# Fitting a nanobody to a Par3/HAL N-terminal domain-containing protein

The surface this nanobody covers is a patch of β-strands and neighbouring loops, where valine and tyrosine side chains lie among polar and charged ones. It belongs to a Par3/HAL N-terminal domain-containing protein from Pelagomonadales.

Target sequence: MLDVVVRDKCIKVSCGAATQRVKWLGHVGIARYDDKTYQGWKQLGVPTKITKADGVELDPGAVVREVLNDGDTVYVSHSLEPQDAERQD

Starting nanobody sequence: QVQLVESGGALVQPGGSLRLSCAASGFTSKYVIRRWYRQAPGKEREWVAGMETFKDKTSYEDSVKGRFTISRDDARNTVYLQMNSLKPEDTAVYYCNVWFNRNYWGQGTQVTVSS

This is the structural model for those sequences.
Amino acid sequence: MLDVVVRDKCIKVSCGAATQRVKWLGHVGIARYDDKTYQGWKQLGVPTKITKADGVELDPGAVVREVLNDGDTVYVSHSLEPQDAERQD
Amino acid sequence: QVQLVESGGALVQPGGSLRLSCAASGFTSKYVIRRWYRQAPGKEREWVAGMETFKDKTSYEDSVKGRFTISRDDARNTVYLQMNSLKPEDTAVYYCNVWFNRNYWGQGTQVTVSS
């Protein structure tokens, strides 16, 4: 279980054996940022960086279990600003 | 918009202490990272300390562990870097950083450790 932080939300992601790539965490986090439609990429675009707390950028091609441990947190940057996005509630 | 205001840089003797401050505004999320970086002349900017405010978790570069402490005042949205046992190699411009979906930077404050 990893914590994936996207803007003002923390999204918990179950990885199983954690054989996925780091870029998958970015895409899942952005998608689930919209918890009603799972289409958060409409507001946020694509992941641009995935970092740890110390600012070290993770290789998006790296395998999750090789670079992250259960309970770790990653921080996802995204390409679009929601305040400038098409949705203005 | 995110704004960062740094203060506290000074000239100090070796073995001395100094506290840097970074007041921030323009975000209300607890899912941010507050960080300090430093850059000595002719060197790359390097990470010094960070705080994941959501977890109240702090971390430090090895060369400053036990000497530097990051702390916060939530009412003022301010973080501090308490620097003790200062050495000449701590001489640098210290930058305040906030990660909130992207990185935001202050303009830096000069710390000089010299006799």

All structures and outcomes here are computed rather than measured, and each verdict on binding reflects a model's assessment of the predicted interface. Residues are numbered sequentially along each chain, not by an antibody scheme. Every edit is made to the binder, and each trial starts from and is compared with the incumbent, the best design so far.

## 1. I33Y

The binder's Ile33, in CDR1, rests against target Ala53 and Tyr75. What happens when it becomes tyrosine?

The variant scores below the starting design, which remains the incumbent. No reliable pose emerges, so the cause is uncertain, but the space may be too small for an aromatic ring.

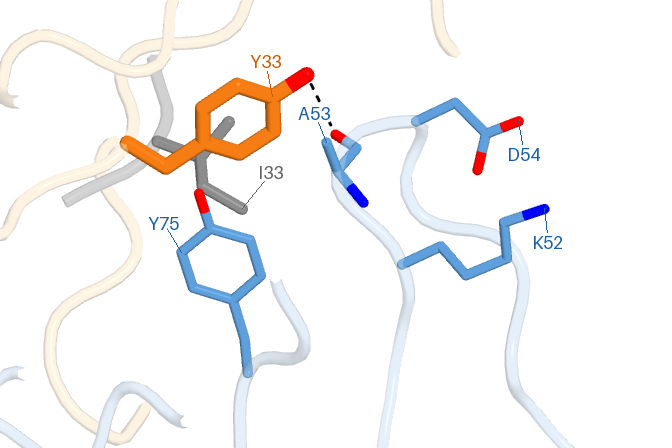
I33Y near target Lys52, Ala53, Asp54 and Tyr75, with the old side chain gray, the new one orange and target residues blue. Here and below, any dashes link polar atoms that lie close in one sampled model; the text follows the consensus of the predictions, so the two can differ.

## 2. I33V

How does valine fare in place of the same isoleucine, beside target Ala53 and Tyr75?

It is predicted to bind better, and I33V is carried forward. Val33 touches only target Tyr75. Elsewhere, binder Arg35 gains contact with target Asp54, while binder Asn101 loses target Arg7. The shorter side chain may let this part of the binder settle closer, which would also fit the tyrosine result.

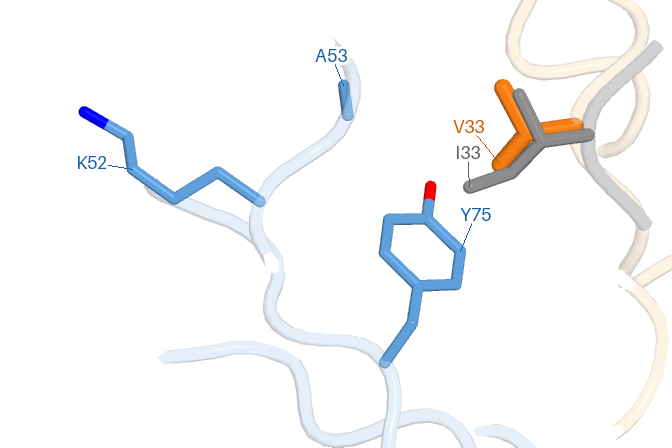
I33V beside target Lys52, Ala53 and Tyr75.

## 3. Y31R/R35F

In CDR1, Tyr31 lies across target Asp8, Lys9 and Cys10, while Arg35 hydrogen-bonds to the backbone of target Ala53 and touches Asp54. What if they become arginine and phenylalanine, respectively?

The modelled interaction gets far weaker, and the pair is dropped. The variant cannot be placed with confidence. Phenylalanine's side chain cannot make the arginine's hydrogen bond, but either edit could be responsible.

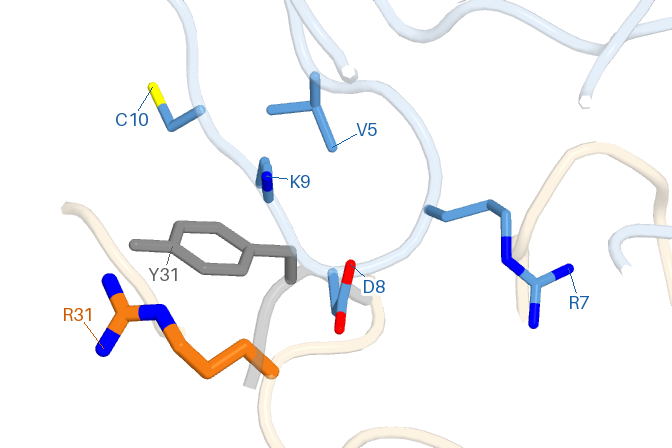
Y31R, with the variant laid onto the earlier design's pose, near target Val5, Asp8, Lys9 and Cys10.

## 4. Y31N/K55H

Binder Tyr31 covers target Asp8 through Cys10, and Lys55 in CDR2 hydrogen-bonds to target Thr73. How do asparagine and histidine compare in their places?

This design is expected to be a weaker binder, so the incumbent stays. Its pose is uncertain. Both replacements are shorter and may fail to reach the old partners, although their effects cannot be separated.

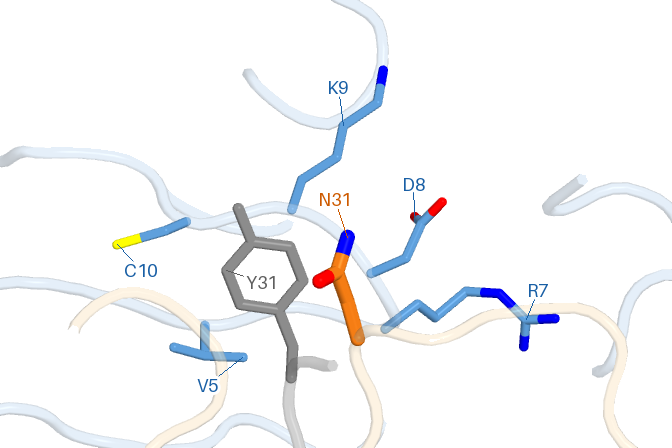
Y31N alongside target Val5, Asp8, Lys9 and Cys10.

## 5. N101W

Asn101 in CDR3 touches and hydrogen-bonds to target His78, and its backbone bonds to target Ser77. What does tryptophan do here?

The variant is predicted to bind more tightly and becomes the incumbent. Trp101 keeps the backbone bond and lies against target Arg7, His78 and Glu81. Binder Trp99 gains a hydrogen bond to target Ser77, and binder Phe100 reaches target Asp8. The broad indole ring probably covers enough surface to outweigh the lost hydrogen bonds to His78.

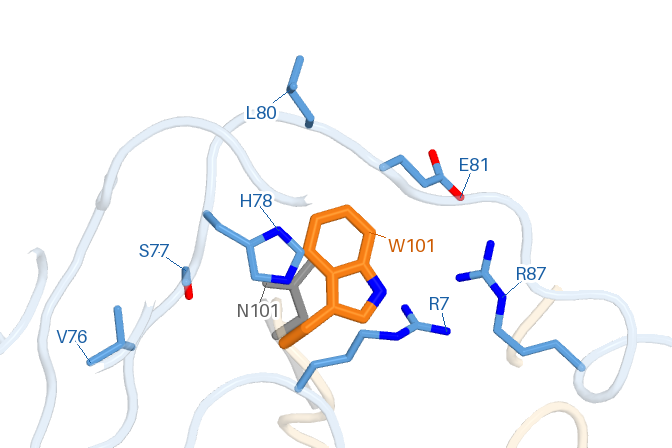
N101W among target Arg7, Ser77, His78, Leu80 and Glu81.

## 6. Y31S/W99R

Binder Tyr31 meets target Val5 and Asp8 through Cys10. Trp99 in CDR3 touches target Val5, Tyr75 and Val76 and bonds to Ser77. What follows from serine at 31 and arginine at 99?

The pair scores far below the incumbent and is set aside. No dependable pose results. Removing two aromatic rings plausibly uncovers the hydrophobic surface around target Val5, though neither edit can be singled out.

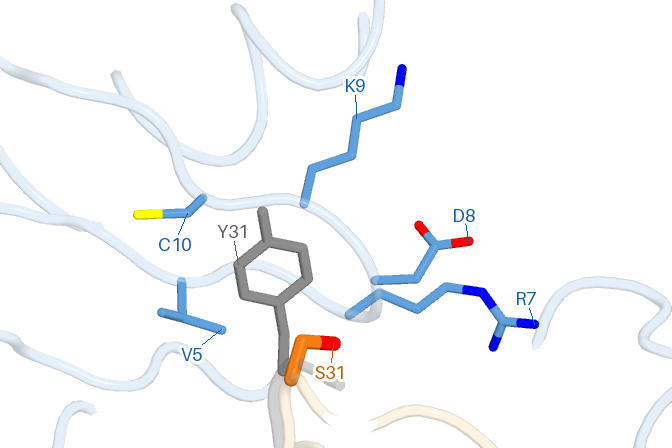
Y31S, with the variant laid onto the earlier design's pose, near target Val5, Asp8, Lys9 and Cys10.

## 7. R35T/Y104L

Binder Arg35 engages the backbone of target Ala53 and touches Asp54, whereas Tyr104 in CDR3 has no consistent target contact. What comes of changing them to threonine and leucine?

Predicted binding is much worse, and neither edit is kept. The model finds no convincing placement. Threonine is probably too short to reach the target backbone, but the leucine could also disturb the binder's own CDR3.

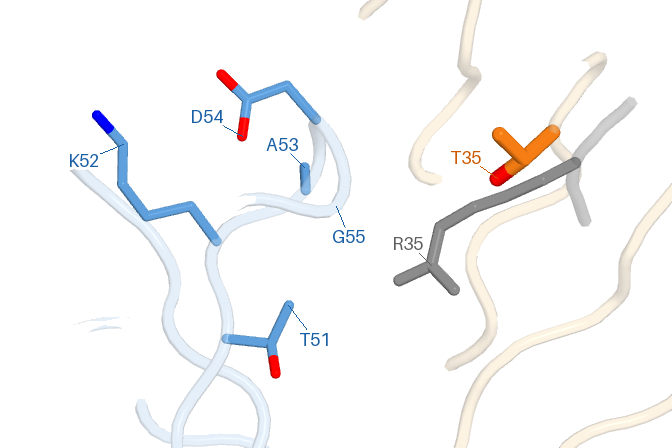
R35T beside target Thr51 through Gly55.

## 8. K55R

Binder Lys55 hydrogen-bonds to target Thr73. Does it matter if arginine carries the positive charge instead?

It does: the variant is predicted to bind more weakly, and lysine stays. Arg55 still bonds to Thr73, but binder Phe54 loses target Cys10 and Thr73, and binder Phe100 loses target Asp8. The bulkier guanidinium group may nudge the neighbouring Phe54 out of place.

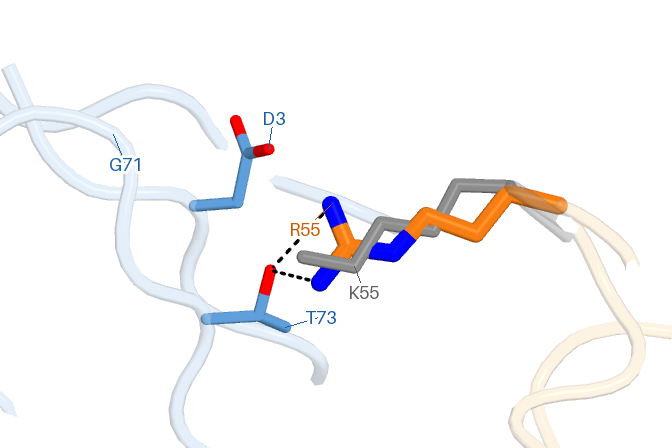
K55R near target Asp3, Gly71 and Thr73.

## 9. T53I

Thr53 in CDR2 makes no lasting contact with the target. What is the effect of isoleucine there?

The design scores above the incumbent, and T53I is carried forward. Ile53 has no lasting target contact either, so the contacts do not explain the gain. An effect on the shape of CDR2 is one possibility.

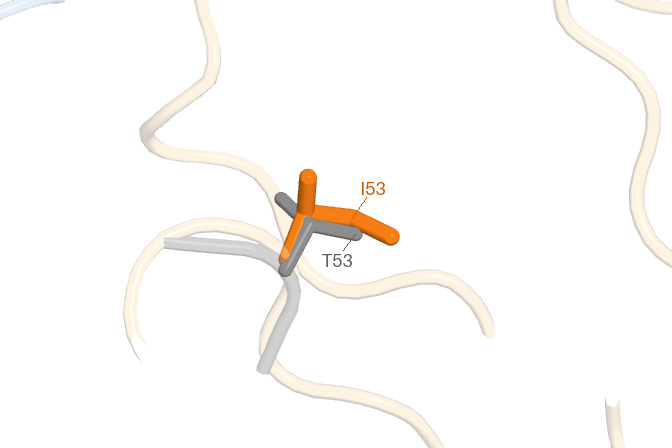
T53I, with no target residue close enough to be drawn.

## 10. F100Y/N103D

In CDR3, Phe100 leans on target Arg7 and Asp8, and Asn103 has no regular partner on the target. How does the design respond to tyrosine at 100 and aspartate at 103?

The modelled interaction gets stronger, and both edits join the incumbent. Tyr100 retains target Arg7 but not Asp8, while Asp103 forms a salt bridge with target Lys49. That charge pair is a plausible source of the gain, but the trial does not isolate it.

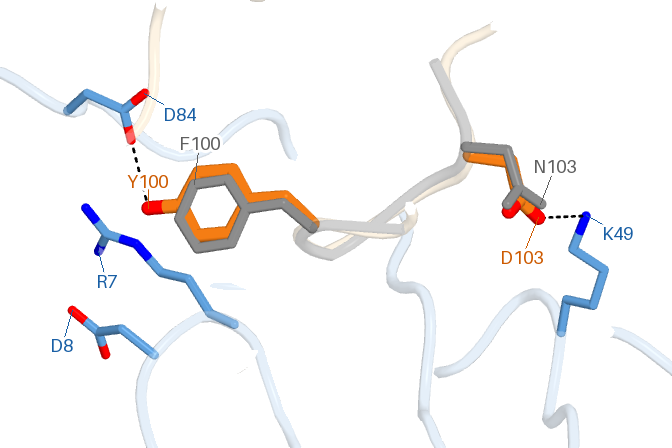
F100Y/N103D with target Arg7, Asp8, Lys49 and Asp84.

## 11. R35F

Binder Arg35 now hydrogen-bonds to the backbone of target Lys52 and Ala53 and touches Asp54. What does phenylalanine do here as the only edit?

The result is expected to be a far weaker binder and is discarded. No trustworthy pose is found. Arginine's long reach and its ability to donate hydrogen bonds to backbone carbonyls seem important, consistent with both earlier pairs that removed it.

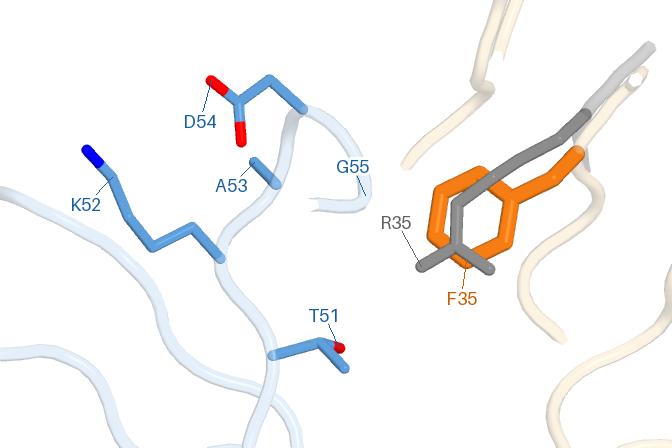
R35F next to target Thr51 through Gly55.

## 12. F54Y

Phe54 in CDR2 sits against target Val5, Cys10, Thr73 and Tyr75. What changes when its ring gains a hydroxyl?

Predicted binding is about the same, and the incumbent keeps phenylalanine. Tyr54 hydrogen-bonds to target Asp3 and Thr73 and retains the old contacts except Tyr75. Binder Tyr37 also bonds to the backbone of target Asp54. The new bonds may only just repay the lost packing and the cost of taking polar groups out of water.

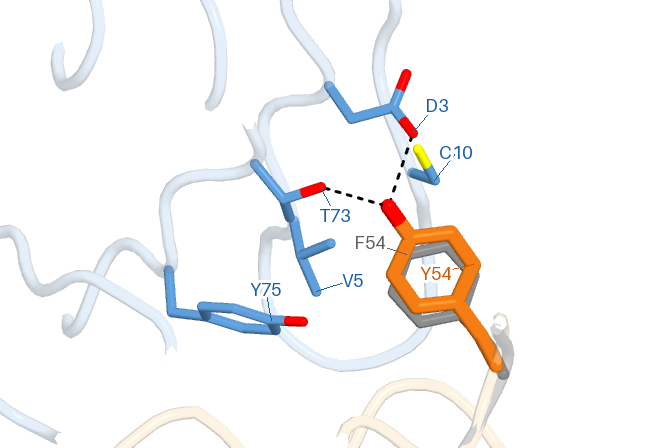
F54Y among target Asp3, Val5, Cys10, Thr73 and Tyr75.

## 13. F27Y

Phe27 in CDR1 has no persistent target contact. How does the same change to tyrosine play out here?

The variant scores below the incumbent and is not kept. Tyr27 reaches target Arg87 and the pose shifts. Binder Tyr37 and Phe54 gain contacts, but binder Ser29 and Tyr31 both lose target Asp8, and Tyr31 also loses target Val5. The new arrangement apparently costs CDR1 more than it returns elsewhere.

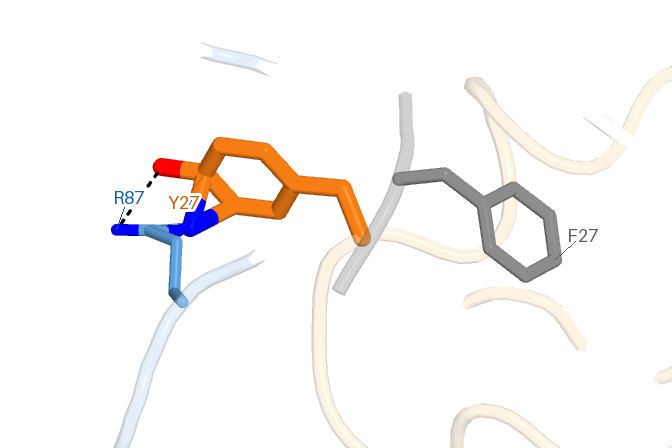
F27Y with target Arg87.

## 14. S29N

Ser29 in CDR1 nestles against Asp8 in a target loop. What if it becomes asparagine?

The design is predicted to bind worse, so serine remains. Asn29 still touches Asp8, but binder Phe54 loses target Cys10. The larger side chain may alter how the binder sits, though the contacts offer only a thin explanation.

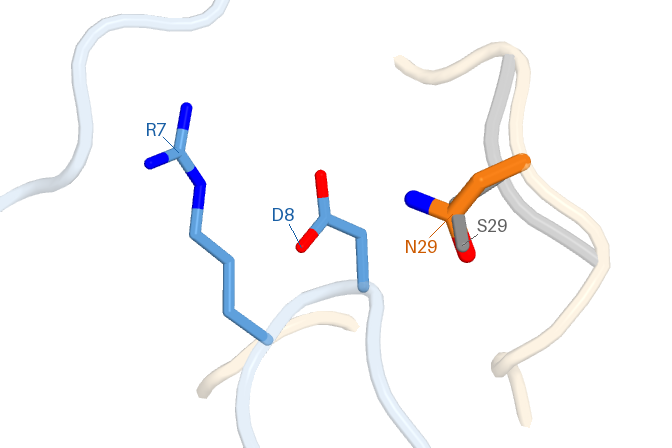
S29N beside target Arg7 and Asp8.

## 15. Y100R

Binder Tyr100 lies against target Arg7. What happens with arginine in its place?

The modelled interaction becomes much weaker, and tyrosine stays. Arg100 only grazes target Asp89. Binder Ser29 loses target Asp8, and binder Trp101 loses target Leu80 and Glu81. An aromatic ring can lie along Arg7, whereas another positive charge is probably repelled, unsettling the adjacent tryptophan.

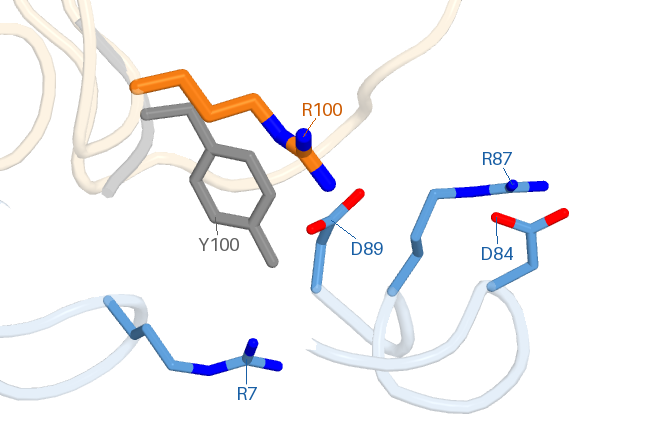
Y100R near target Arg7, Asp84, Arg87 and Asp89.

## 16. Y31V

Binder Tyr31 spans target Val5, Asp8, Lys9 and Cys10. How does valine perform there?

It scores far below the incumbent and is rejected. Val31 holds no steady contact with the target. Despite some gains elsewhere, binder Ser29 loses target Asp8, and binder Phe54 moves from target Thr73 and Tyr75 to Asp8. A small branched side chain seems unable to replace the tyrosine as an anchor.

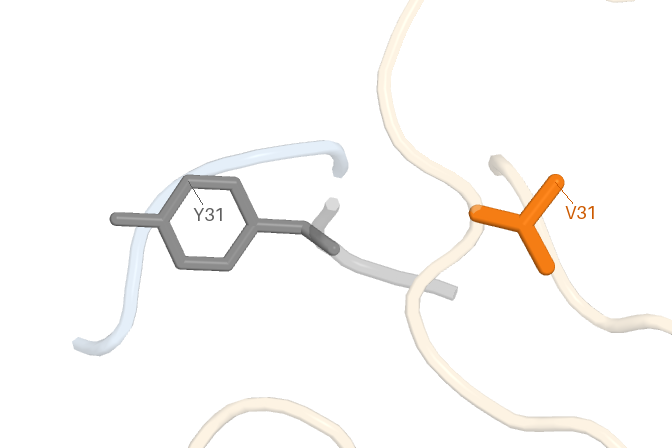
Y31V, with the old binder laid onto the new pose and no target residue close enough to be drawn.

## 17. Y31F

What if binder Tyr31, on that same patch of target Val5 and Asp8 through Cys10, becomes phenylalanine?

This variant is predicted to bind more weakly, and the incumbent stands. The pose shifts, leaving Phe31 without a stable target contact, and binder Ser29 and Phe54 lose the same partners as with valine. The smaller penalty suggests that the ring helps. The hydroxyl appears to matter too, although no hydrogen bond from it to the target is seen.

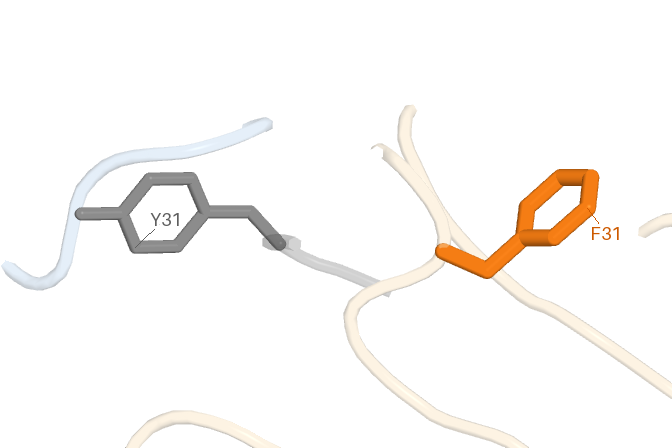
Y31F, with the old binder laid onto the new pose and no target residue near enough to show.

## 18. K55Y/Y100D

Binder Lys55 bonds to target Thr73, and binder Tyr100 rests on target Arg7. What results from tyrosine at 55 and aspartate at 100?

The pair is predicted to bind far worse and is dropped. Tyr55 hydrogen-bonds to target Asp3 and touches Thr73, while Asp100 finds no steady partner. Binder Ser29 gains a bond to the backbone of target Arg7, but binder Phe54 loses target Val5, Cys10 and Thr73. Crowding in CDR2, loss of the ring at 100, or both may be responsible.

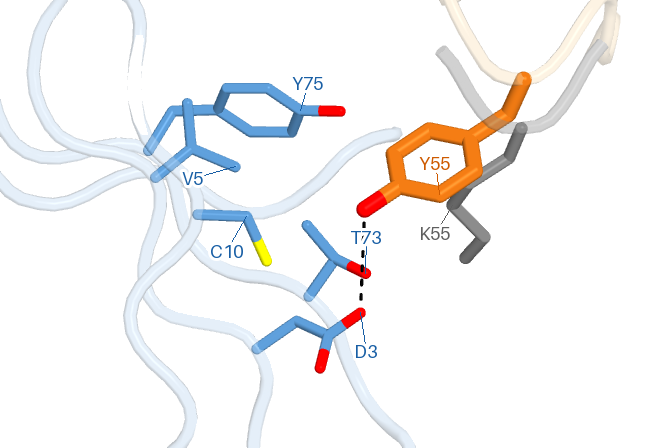
K55Y among target Asp3, Val5, Cys10, Thr73 and Tyr75.

## 19. S29G

Binder Ser29 touches target Asp8. What does glycine do at this position?

A much weaker binder is expected, and serine is retained. Gly29 has no lasting target contact, and binder Tyr31 loses target Val5, Asp8 and Lys9, although binder Arg35, Tyr37 and Phe54 gain contacts. Glycine may loosen CDR1. Together with the asparagine result, this suggests a site suited to a small side chain.

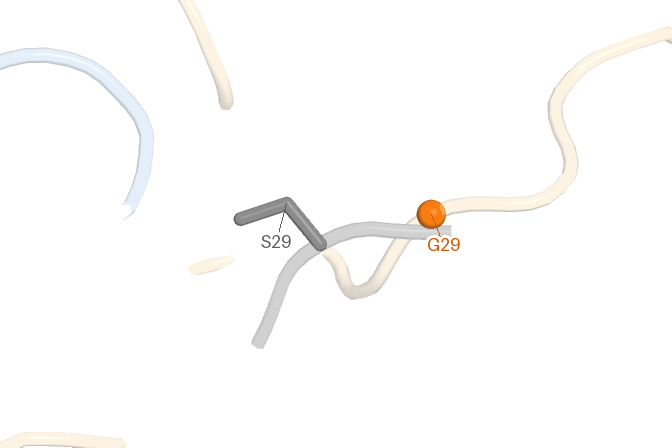
S29G, with the old binder laid onto the new pose and no target residue close enough to be drawn.

## The resulting design

The best design is the one from trial 10, carrying I33V/T53I/F100Y/N101W/N103D. It scores far above the starting nanobody, and its interface is predicted with confidence.

Final sequence: QVQLVESGGALVQPGGSLRLSCAASGFTSKYVVRRWYRQAPGKEREWVAGMEIFKDKTSYEDSVKGRFTISRDDARNTVYLQMNSLKPEDTAVYYCNVWYWRDYWGQGTQVTVSS

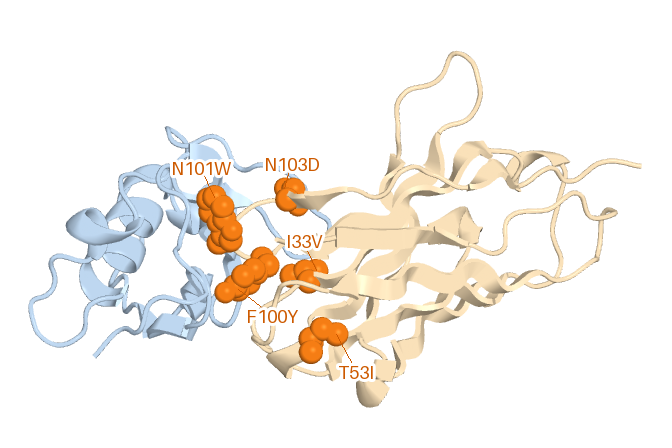
The whole final complex, with the target pale blue, the binder pale orange and the side chains that differ from the start as orange spheres.

## What this target wants from a binder

The predictions favor aromatic cover over the target's strands, with binder Tyr31, Phe54 and Trp99 gathered around target Val5, Cys10 and Tyr75. Position 31 prefers tyrosine even to phenylalanine, whereas 54 accepts either. The case for Trp99 rests on its contacts and one paired edit. In CDR3, the predictions also favor a ring at 100 against target Arg7, and tryptophan at 101 across target Arg7, His78 and Leu80 through Pro82.

The favored polar anchors are binder Arg35 on the backbone of target Lys52 and Ala53, and binder Lys55 on target Thr73. Binder Asp103 pairs with target Lys49, though its predicted benefit is seen only alongside F100Y. Binder Trp47 meets target Asp54 and binder Glu52 bonds to target Tyr75, but neither is tested. Small side chains suit the binder at Ser29 and Val33, and Ile53 is favored without a steady target contact.

The predictions argue against replacing binder Tyr31 or Arg35, adding bulk at 29, 33 or 55, and placing glycine at 29, tyrosine at 27 or a charge at 100. They generally favor edits that leave the binder's aromatic side chains seated over those that add a contact while displacing them.